# Antibody Fv design against a PemK/MazF family toxin

The target is a type II toxin-antitoxin system PemK/MazF family toxin from Pseudonocardiales: MIRRGEVWAYKPVIPRPGISTLRLIVSADALNAAEHLNHVLAVHILDQDLESELLAPRIGEHGWALVTTVERVVRSRLIEKVGEATSAEIAQVTNGLRVALALDPPPA

The starting binder is an antibody Fv: VH: QVQLQQPGSELVRPGASVKLSCKASGYTFTKKYLHWVKQRPGQGLEWIGNIYPEDGVTNYNEKFKRKATLTVDTSSNTAYMELSSLTSEDSAVYFCTVKHVQYWGQGTSVTVSS VL: DVVMTQTPLSLPVSLGDQASISCRSSQSVLEILGEIFFHWYLQKPGQSPKLLIYKASNRASGVPDRFSGSGSGTDFTLKISRVEAEDLGVYFCSQLNKNRPTFGGGTKLEIK

The predicted pose of the binder on its target:
């Protein structure tokens, strides 16, 4: 089962050199578990530091999760789990998504 | 203001090792790759490797993988490069540089003399 | 590795001349969110490289407007509209794909 915070290798429809093939799962596990839906939500993990802790926090040795790349990803294109983000890294990505999508902050 | 402070020169003997320092200020040291670059007299620039100070993860140019060892001390915001088994080919100026190689230290001139 | 090829290797000029330096990469230089990870530097004897143009076209602080950079993909150009004595030195280009910089071989701008 695909879970929030996992790092997956992604198989693009048309492979393109230099384009990221790593995705960080950002959808809720309730959505991830709903396998009648053919997709989850993920952001791209880049192999380039953009020097923005808000918009592109580092995810271990995998790279930088650019939150403005959030997109629908078809489940069959996620071919291999290669790692997991830490709780602190997930919290940072969540904060970046909240800002980028203009969502209300969580209650204190 | 980003600043990278390096000692001006080091004189070392062949076969010895030297540990070069780069003290950083003016940015979040732990959250930026710090790169090391070699320049022999009258020559171009060669990338040696980098280090991410938060977790100490390093990447090396294969050419320098058995020559250079990169470390950091996050308590003092200082990066180090140790060069081992020195030969005359290692006589060069060594720079540290950060923020996508935009800011450069003044360089340390290493002279390996017999 | 991404190979950066600069031309010319030496560029003799008279003061006041226009100068143009080319840098070509063996692979497309990384561009993310409109930012091109390519820079130009000027190095004077005994000094470190000084940032001149960053992200292909932006002048670094204190760099006069007679300097301009352009290009994307694999082809990049630095232009100096009117060369002054303080502009003499060796110019280097760089790219930073995947946090792994490589550098051009340099172009020496010198007086005829």
């Amino acid at each position: 089962m695909i879970r929030r915070g996992e790092v997956w290798a992604y198989k693009p429809v048309i492979p393109r050199p230099g384009i990221s093939t790593l995705r960080l799962i950002v959808s809720a596990d309730a959505l991830n578990a709903a396998e009648h839906l053919n997709h989850v939500l993920a952001v791209h993990i880049l192999d380039q530091d953009l020097e923005s802790e808000l918009l592109a926090p580092r995810i271990g040795e995998h790279g930088w999760a650019l939150v403005t790349t959030v997109e629908r990803v078809v489940r069959s294109r996620l071919i291999e789990k290669v790692g997991e983000a830490t709780s602190a890294e997930i919290a940072q990505v969540t904060n970046g998504l909240r800002v980028a999508l203009a969502l209300d902050p969580p209650p204190a | 203001q980003v600043q990278l402070q390096q000692p001006g020169s080091e004189l070392v003997r062949p076969g010895a090792s030297v540990k070069l320092s780069c003290k950083a200020s003016g940015y979040t040291f732990t959250k930026k790759y710090l790169h090391w670059v070699k320049q022999r007299p009258g020559q171009g620039l060669e990338w040696i490797g980098n280090i991410y100070p938060e977790d100490g993860v390093t990447n090396y140019n294969e050419k320098f993988k058995r020559k250079a060892t990169l470390t950091v001390d996050t308590s003092s915001n200082t990066a180090y490069m140790e060069l081992s088994s020195l030969t005359s080919e290692d006589s060069a100026v060594y720079f540290c540089t950060v923020k996508h190689v935009q800011y450069w230290g003044q360089g340390t001139s290493v002279t390996v003399s017999s | 590795d991404v190979v950066m090829t600069q031309t010319p290797l030496s560029l003799p000029v008279s003061l006041g001349d226009q100068a143009s330096i080319s840098c070509r990469s063996s692979q497309s230089v990384l561009e993310i969110l409109g930012e091109i990870f390519f820079h130009w530097y000027l190095q004077k004897p005994g000094q470190s490289p000084k940032l001149l143009i960053y992200k292909a076209s932006n002048r670094a602080s204190g760099v006069p407007d007679r300097f301009s950079g352009s290009g994307s993909g694999t082809d990049f150009t630095l232009k100096i509209s009117r060369v002054e004595a303080e502009d003499l030195g060796v110019y280097f280009c760089s790219q930073l794909n995947k946090n792994r910089p490589t550098f051009g071989g340099g172009t020496k701008l010198e007086i005829k």

The site lies in the target's loops. It includes an acidic stretch (D47, D49, E51 and E53) interspersed with L46, Q48 and L50, along with R58, E61, W64, L66 and T68. Heavy- and light-chain residues carry the prefixes H: and L:, and target residues have no prefix. Numbering runs sequentially along each chain. All structures and outcomes here are a model's predictions, unverified by measurement. Each variant is made from, and compared with, the working design, meaning the best design up to that point.

1. H:K31S is predicted to be unfavorable for binding. In CDR-H1, H:K31 rests against E53, whereas the serine variant has no reliable docking arrangement. Serine has neither the reach nor the positive charge of lysine, and either could matter beside a glutamate. The starting design is kept.

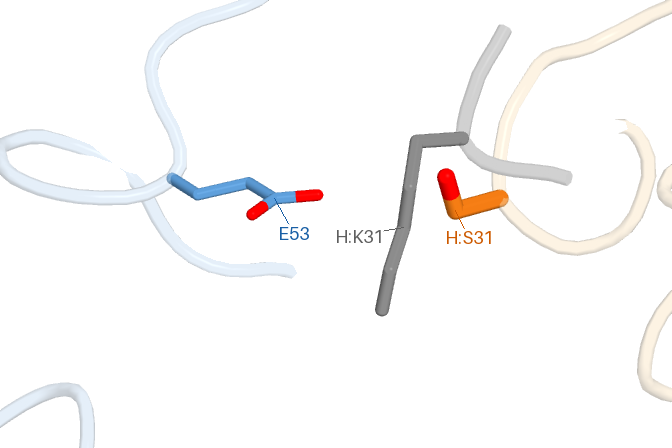
H:K31S near E53, with the old side chain in gray, the new one in orange and target residues in blue. Here and below, any dashes link polar atoms that lie close in one sampled model; some don't hold up in repeat predictions, and the text doesn't count them.

2. H:Y33F likely gives a poorer binder than the working design. H:Y33, also in CDR-H1, lies against W64, and the model cannot place the phenylalanine variant with confidence. Only a hydroxyl is removed, and the tyrosine's contacts do not explain why that matters. The substitution is dropped.

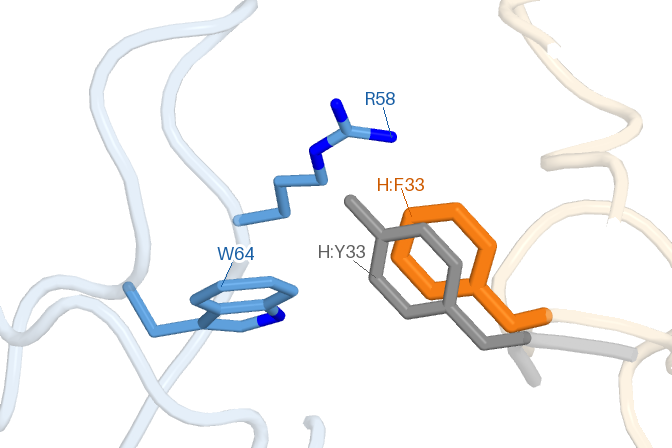
H:Y33F with target residues R58 and W64.

3. With L:I32N, the predicted interface is worse than that of the working design. The CDR-L1 isoleucine touches Q48 and L50, while the asparagine variant has no dependable binding mode. A polar amide is probably a poor partner for the hydrophobic L50, and isoleucine stays.

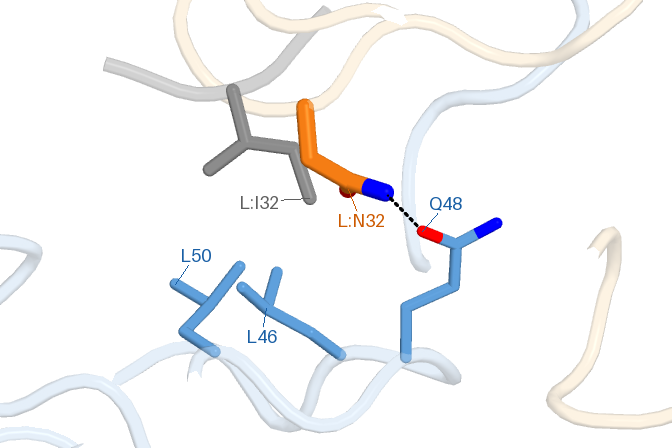
L:I32N with target residues L46, Q48 and L50.

4. The H:Y33L variant is predicted to be a far better binder than the working design. Leucine meets W64 just as tyrosine does, so no new partner accounts for the gain. Since phenylalanine fares poorly here, a smaller, more flexible side chain may fit beside the tryptophan better than a rigid ring. This variant becomes the working design.

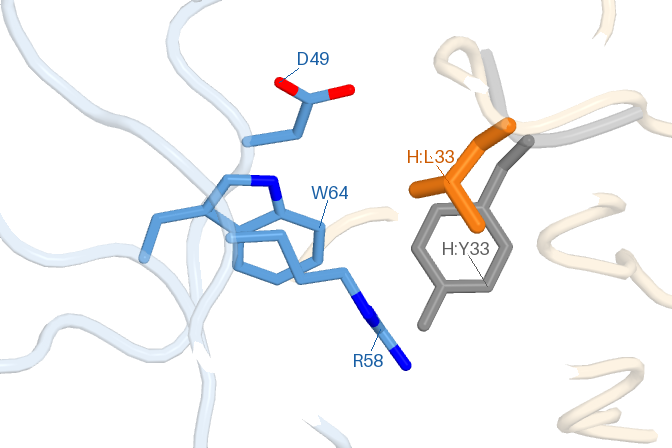
H:Y33L with target residues D49, R58 and W64.

5. For H:Y52L, the computed verdict is strongly detrimental. In CDR-H2, H:Y52 lies against R58, and with leucine the placement of the binder becomes uncertain. Aromatic rings can offer a flat face to arginine's guanidinium group, which a branched aliphatic side chain probably cannot reproduce. Tyrosine is retained.

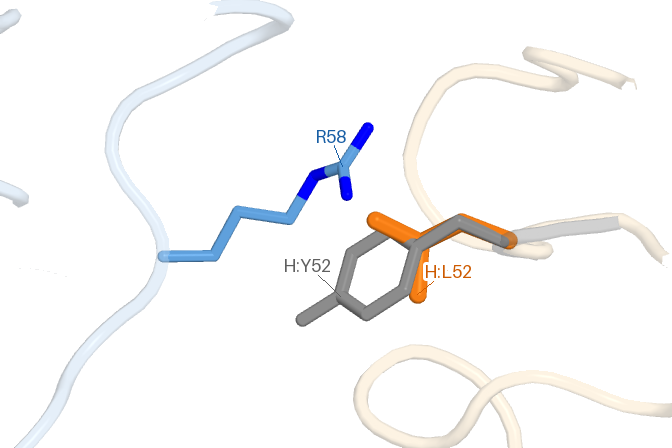
H:Y52L near R58, with the variant overlaid on the earlier design's pose.

6. With L:L96V, the binder is expected to hold the target more tightly. The CDR-L3 leucine has a backbone hydrogen bond with Q48, whereas valine only grazes that residue. In the heavy chain, H:H100 trades contact with L50 for contact with D49. The benefit may be indirect, with the shorter side chain letting nearby loops settle differently. The working design now carries H:Y33L and L:L96V.

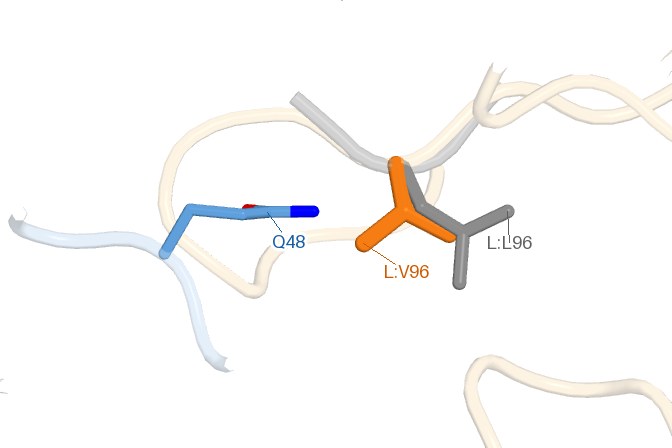
L:L96V with target residue Q48.

7. L:N99W is predicted to be highly unfavorable. This CDR-L3 asparagine hydrogen-bonds to the backbone of D47 and D49, bonds to Q48 through its own backbone, and sits against Q48 and W64. The tryptophan variant cannot be docked convincingly. A bulky indole probably cannot fit where the small amide does or make the same bonds, and it is discarded.

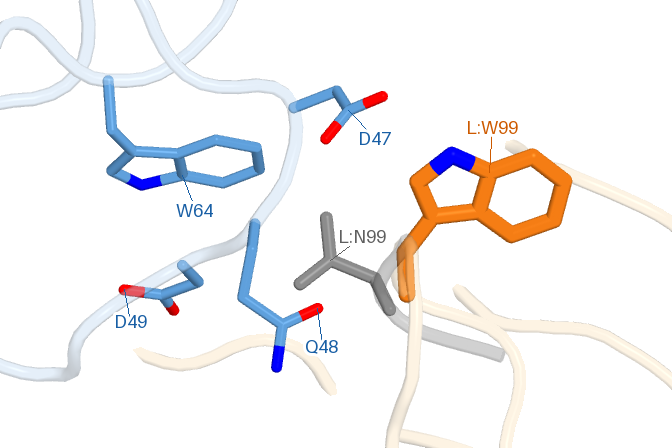
L:N99W near D47, Q48, D49 and W64, with the variant overlaid on the earlier design's pose.

8. H:Y52F likely leaves the binder on par with the working design. Phenylalanine keeps the contact that tyrosine makes with R58. Set beside the leucine result, this suggests that the ring matters and the hydroxyl is dispensable. With no clear gain, tyrosine stays.

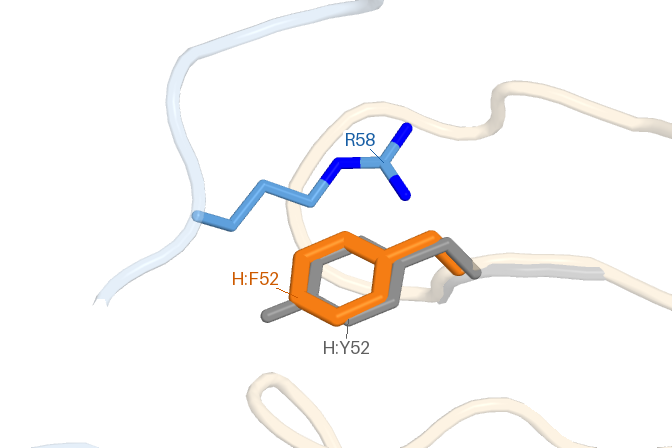
H:Y52F with target residue R58.

9. With L:N99K, the modelled interface is far worse than that of the working design. Asparagine's bonds to the D47–D49 segment give way to an uncertain binding mode. Lysine might seem suited to two aspartates, but asparagine engages their backbone rather than their charges. As with tryptophan, the likely problem is the loss of a compact, well-placed amide. The substitution is not kept.

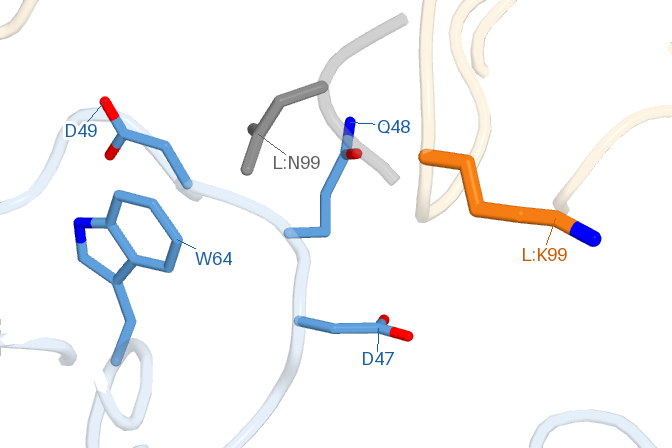
L:N99K near D47, Q48, D49 and W64, with the variant overlaid on the earlier design's pose.

10. The H:L33R variant is predicted to be about as good a binder as the working design. In place of leucine's contact with W64, arginine forms a salt bridge with D49 and a backbone hydrogen bond with E51. H:K32 also gains a salt bridge with E51, and L:N99 a hydrogen bond to Q48. However, the arginine sits near the like-charged R58, and H:E54 comes close to E53. H:Y52 loses R58, and H:H100 loses its hold on D49. Gains and losses appear to cancel, and leucine remains.

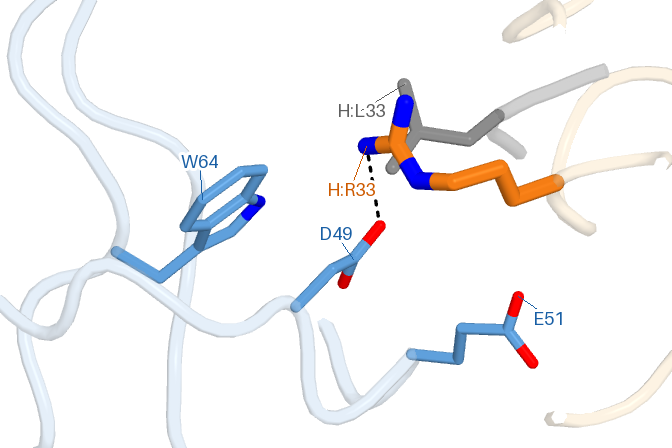
H:L33R with target residues D49, E51 and W64.

11. The computed effect of H:Y52E is severely detrimental. Glutamate replaces the ring's contact with a salt bridge to R58, while L:I32 loses touch with Q48. The charge pair seems a poor substitute for a flat ring, perhaps because H:D55 already pairs with R58 and another acid crowds the loop with negative charge. The working design is unchanged.

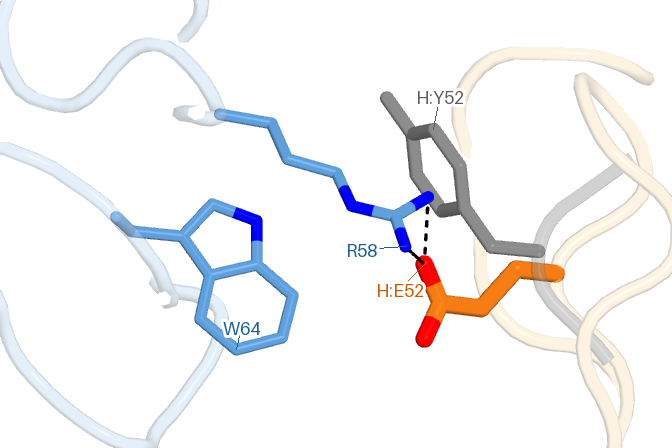
H:Y52E with target residues R58 and W64.

12. With H:Y52H and L:L30Y together, the binder is expected to grip the target more firmly. Histidine keeps a ring against R58 and adds a hydrogen bond to it, and H:E54 gains a salt bridge with the same arginine. In CDR-L1, tyrosine takes over leucine's contact with Q48, while L:I32 exchanges Q48 for L66. The richer network around R58 is a plausible source of the gain, but neither substitution can be credited alone. Both join the working design.

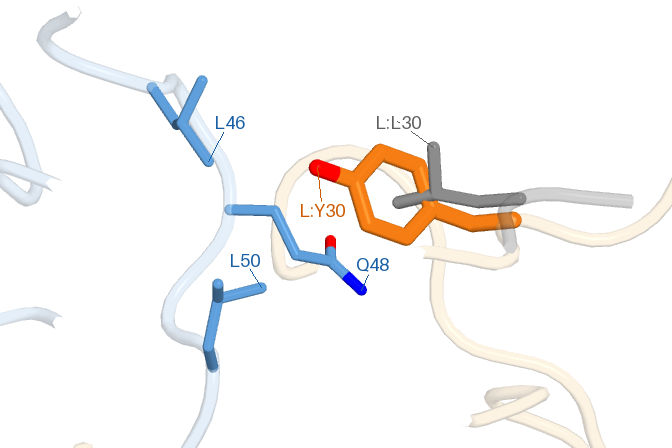
L:L30Y with target residues L46, Q48 and L50.

13. L:Y30S combined with L:V96L is predicted to be unfavorable. Serine only brushes Q48, which tyrosine leans against. Position L:96 has a backbone hydrogen bond with Q48 as either valine or leucine. L:I32 and L:F37 pick up Q48, and H:H100 shifts back from D49 to L50. The salt bridge between H:E54 and R58 is lost, as is the contact between H:K99 and E51. Undoing the earlier valine substitution probably contributes, but its share cannot be separated from that of serine. Neither change is kept.

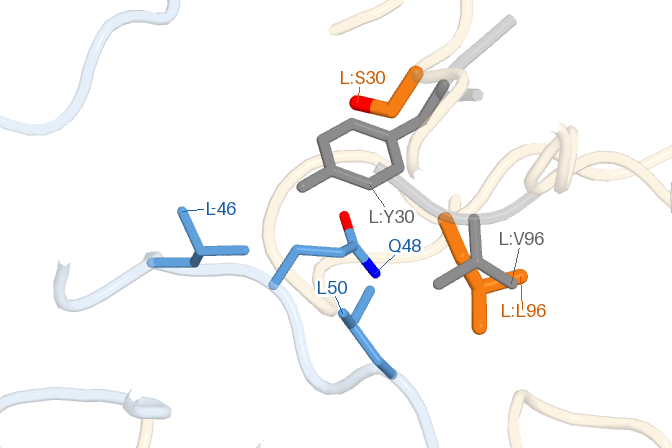
L:Y30S and L:V96L with target residues L46, Q48 and L50.

14. H:H100K with L:F37D likely gives a much poorer binder than the working design. In CDR-H3, lysine preserves histidine's contacts with D49 and E51, including the bond to the D49 backbone, but loses the backbone hydrogen bond with E51. In CDR-L1, aspartate gives up phenylalanine's contact with L50 and hydrogen-bonds to Q48. L:I32 also loses L66, and L:N99 its backbone bond with Q48. Replacing a hydrophobic ring with an acid near an acidic loop may be costly, although either substitution could be responsible. The pair is dropped.

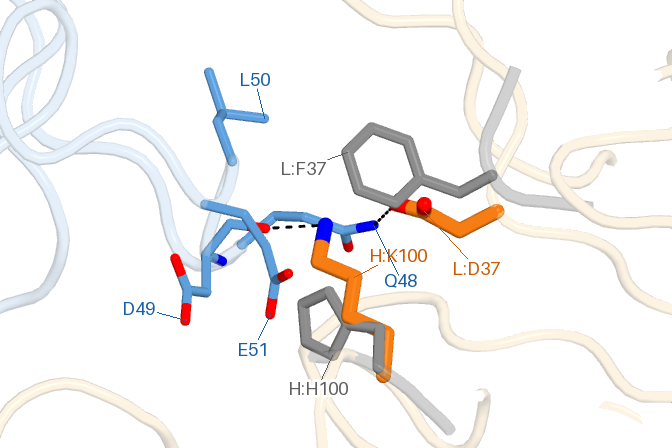
H:H100K and L:F37D with target residues Q48, D49, L50 and E51.

15. With H:Q102R, the predicted interface is roughly equal to that of the working design. The CDR-H3 glutamine has no consistent contact with the target, whereas arginine forms a salt bridge with E51. L:Y30 also gains L50, but H:K99 loses E51, H:H100 no longer nestles against D49, and L:L33 loses L66. The new charge pair seems to replace existing interactions rather than add to them, and glutamine stays.

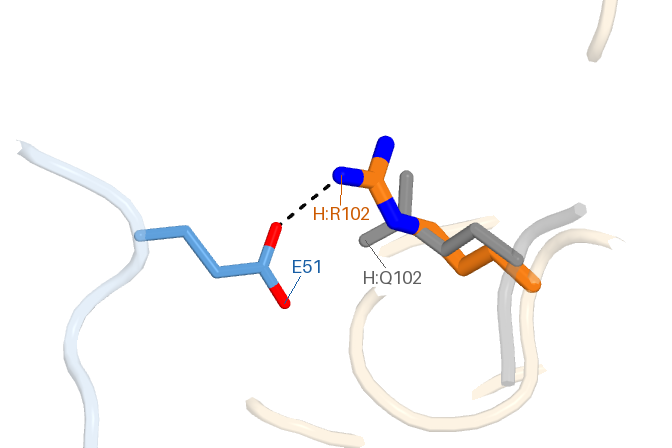
H:Q102R with target residue E51.

16. The L:F37T variant is predicted to be a far worse binder than the working design. Phenylalanine rests against L50, while threonine makes only a glancing contact with Q48. L:Y30 gains a hydrogen bond to D47 and L:I32 moves from L66 to L46, while H:K99 loses E51. This single substitution suggests that L50 needs a large hydrophobic partner here, which also fits the result with aspartate. Phenylalanine is retained.

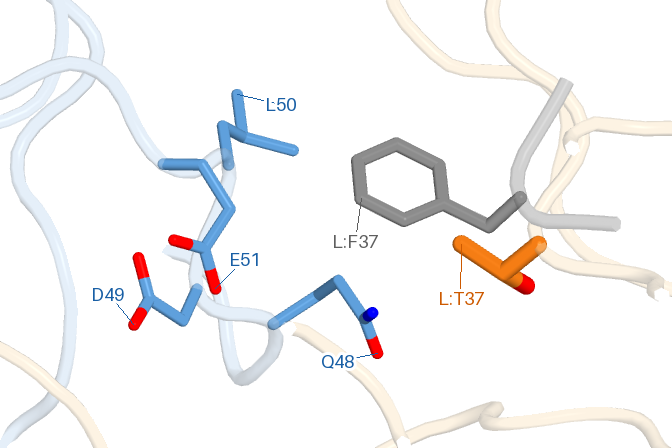
L:F37T with target residues Q48, D49, L50 and E51.

The best design overall is variant 12, which carries H:Y33L, H:Y52H, L:L30Y and L:L96V. Its interface is modelled with confidence, and it is predicted to bind far better than the starting design.

Final sequence: VH: QVQLQQPGSELVRPGASVKLSCKASGYTFTKKLLHWVKQRPGQGLEWIGNIHPEDGVTNYNEKFKRKATLTVDTSSNTAYMELSSLTSEDSAVYFCTVKHVQYWGQGTSVTVSS VL: DVVMTQTPLSLPVSLGDQASISCRSSQSVYEILGEIFFHWYLQKPGQSPKLLIYKASNRASGVPDRFSGSGSGTDFTLKISRVEAEDLGVYFCSQVNKNRPTFGGGTKLEIK

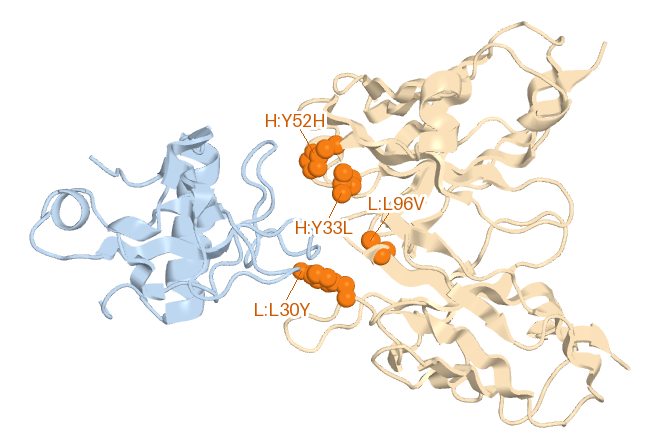
The whole final complex, with the target in pale blue, the binder in pale orange and side chains that differ from the start as orange spheres.

For this target, the predictions favor hydrogen bonds along the D47–E51 loop, supported by hydrophobic contacts. L:N99 and H:H100 engage the loop's backbone, while L:V96 and L:K98 bond to Q48 through their own. The compact asparagine at L:99 is strongly preferred to tryptophan or lysine, and the shorter valine is preferred to leucine at L:96. L:F37 and L:I32 supply hydrophobic side chains for L50, with L:I32 and L:L33 also reaching L66. Beside W64, leucine at H:33 is favored over an aromatic ring, and arginine does about as well.

At R58, the predictions favor a flat ring at H:52, flanked by the acidic H:E54 and H:D55. Histidine does best there, though only tested alongside L:Y30, which lies against Q48. The long, basic H:K31 is worth keeping next to E53. The predictions argue against leucine or glutamate at H:52 and against small polar residues at L:32 and L:37. They also show no advantage in added salt bridges that come at the expense of existing contacts.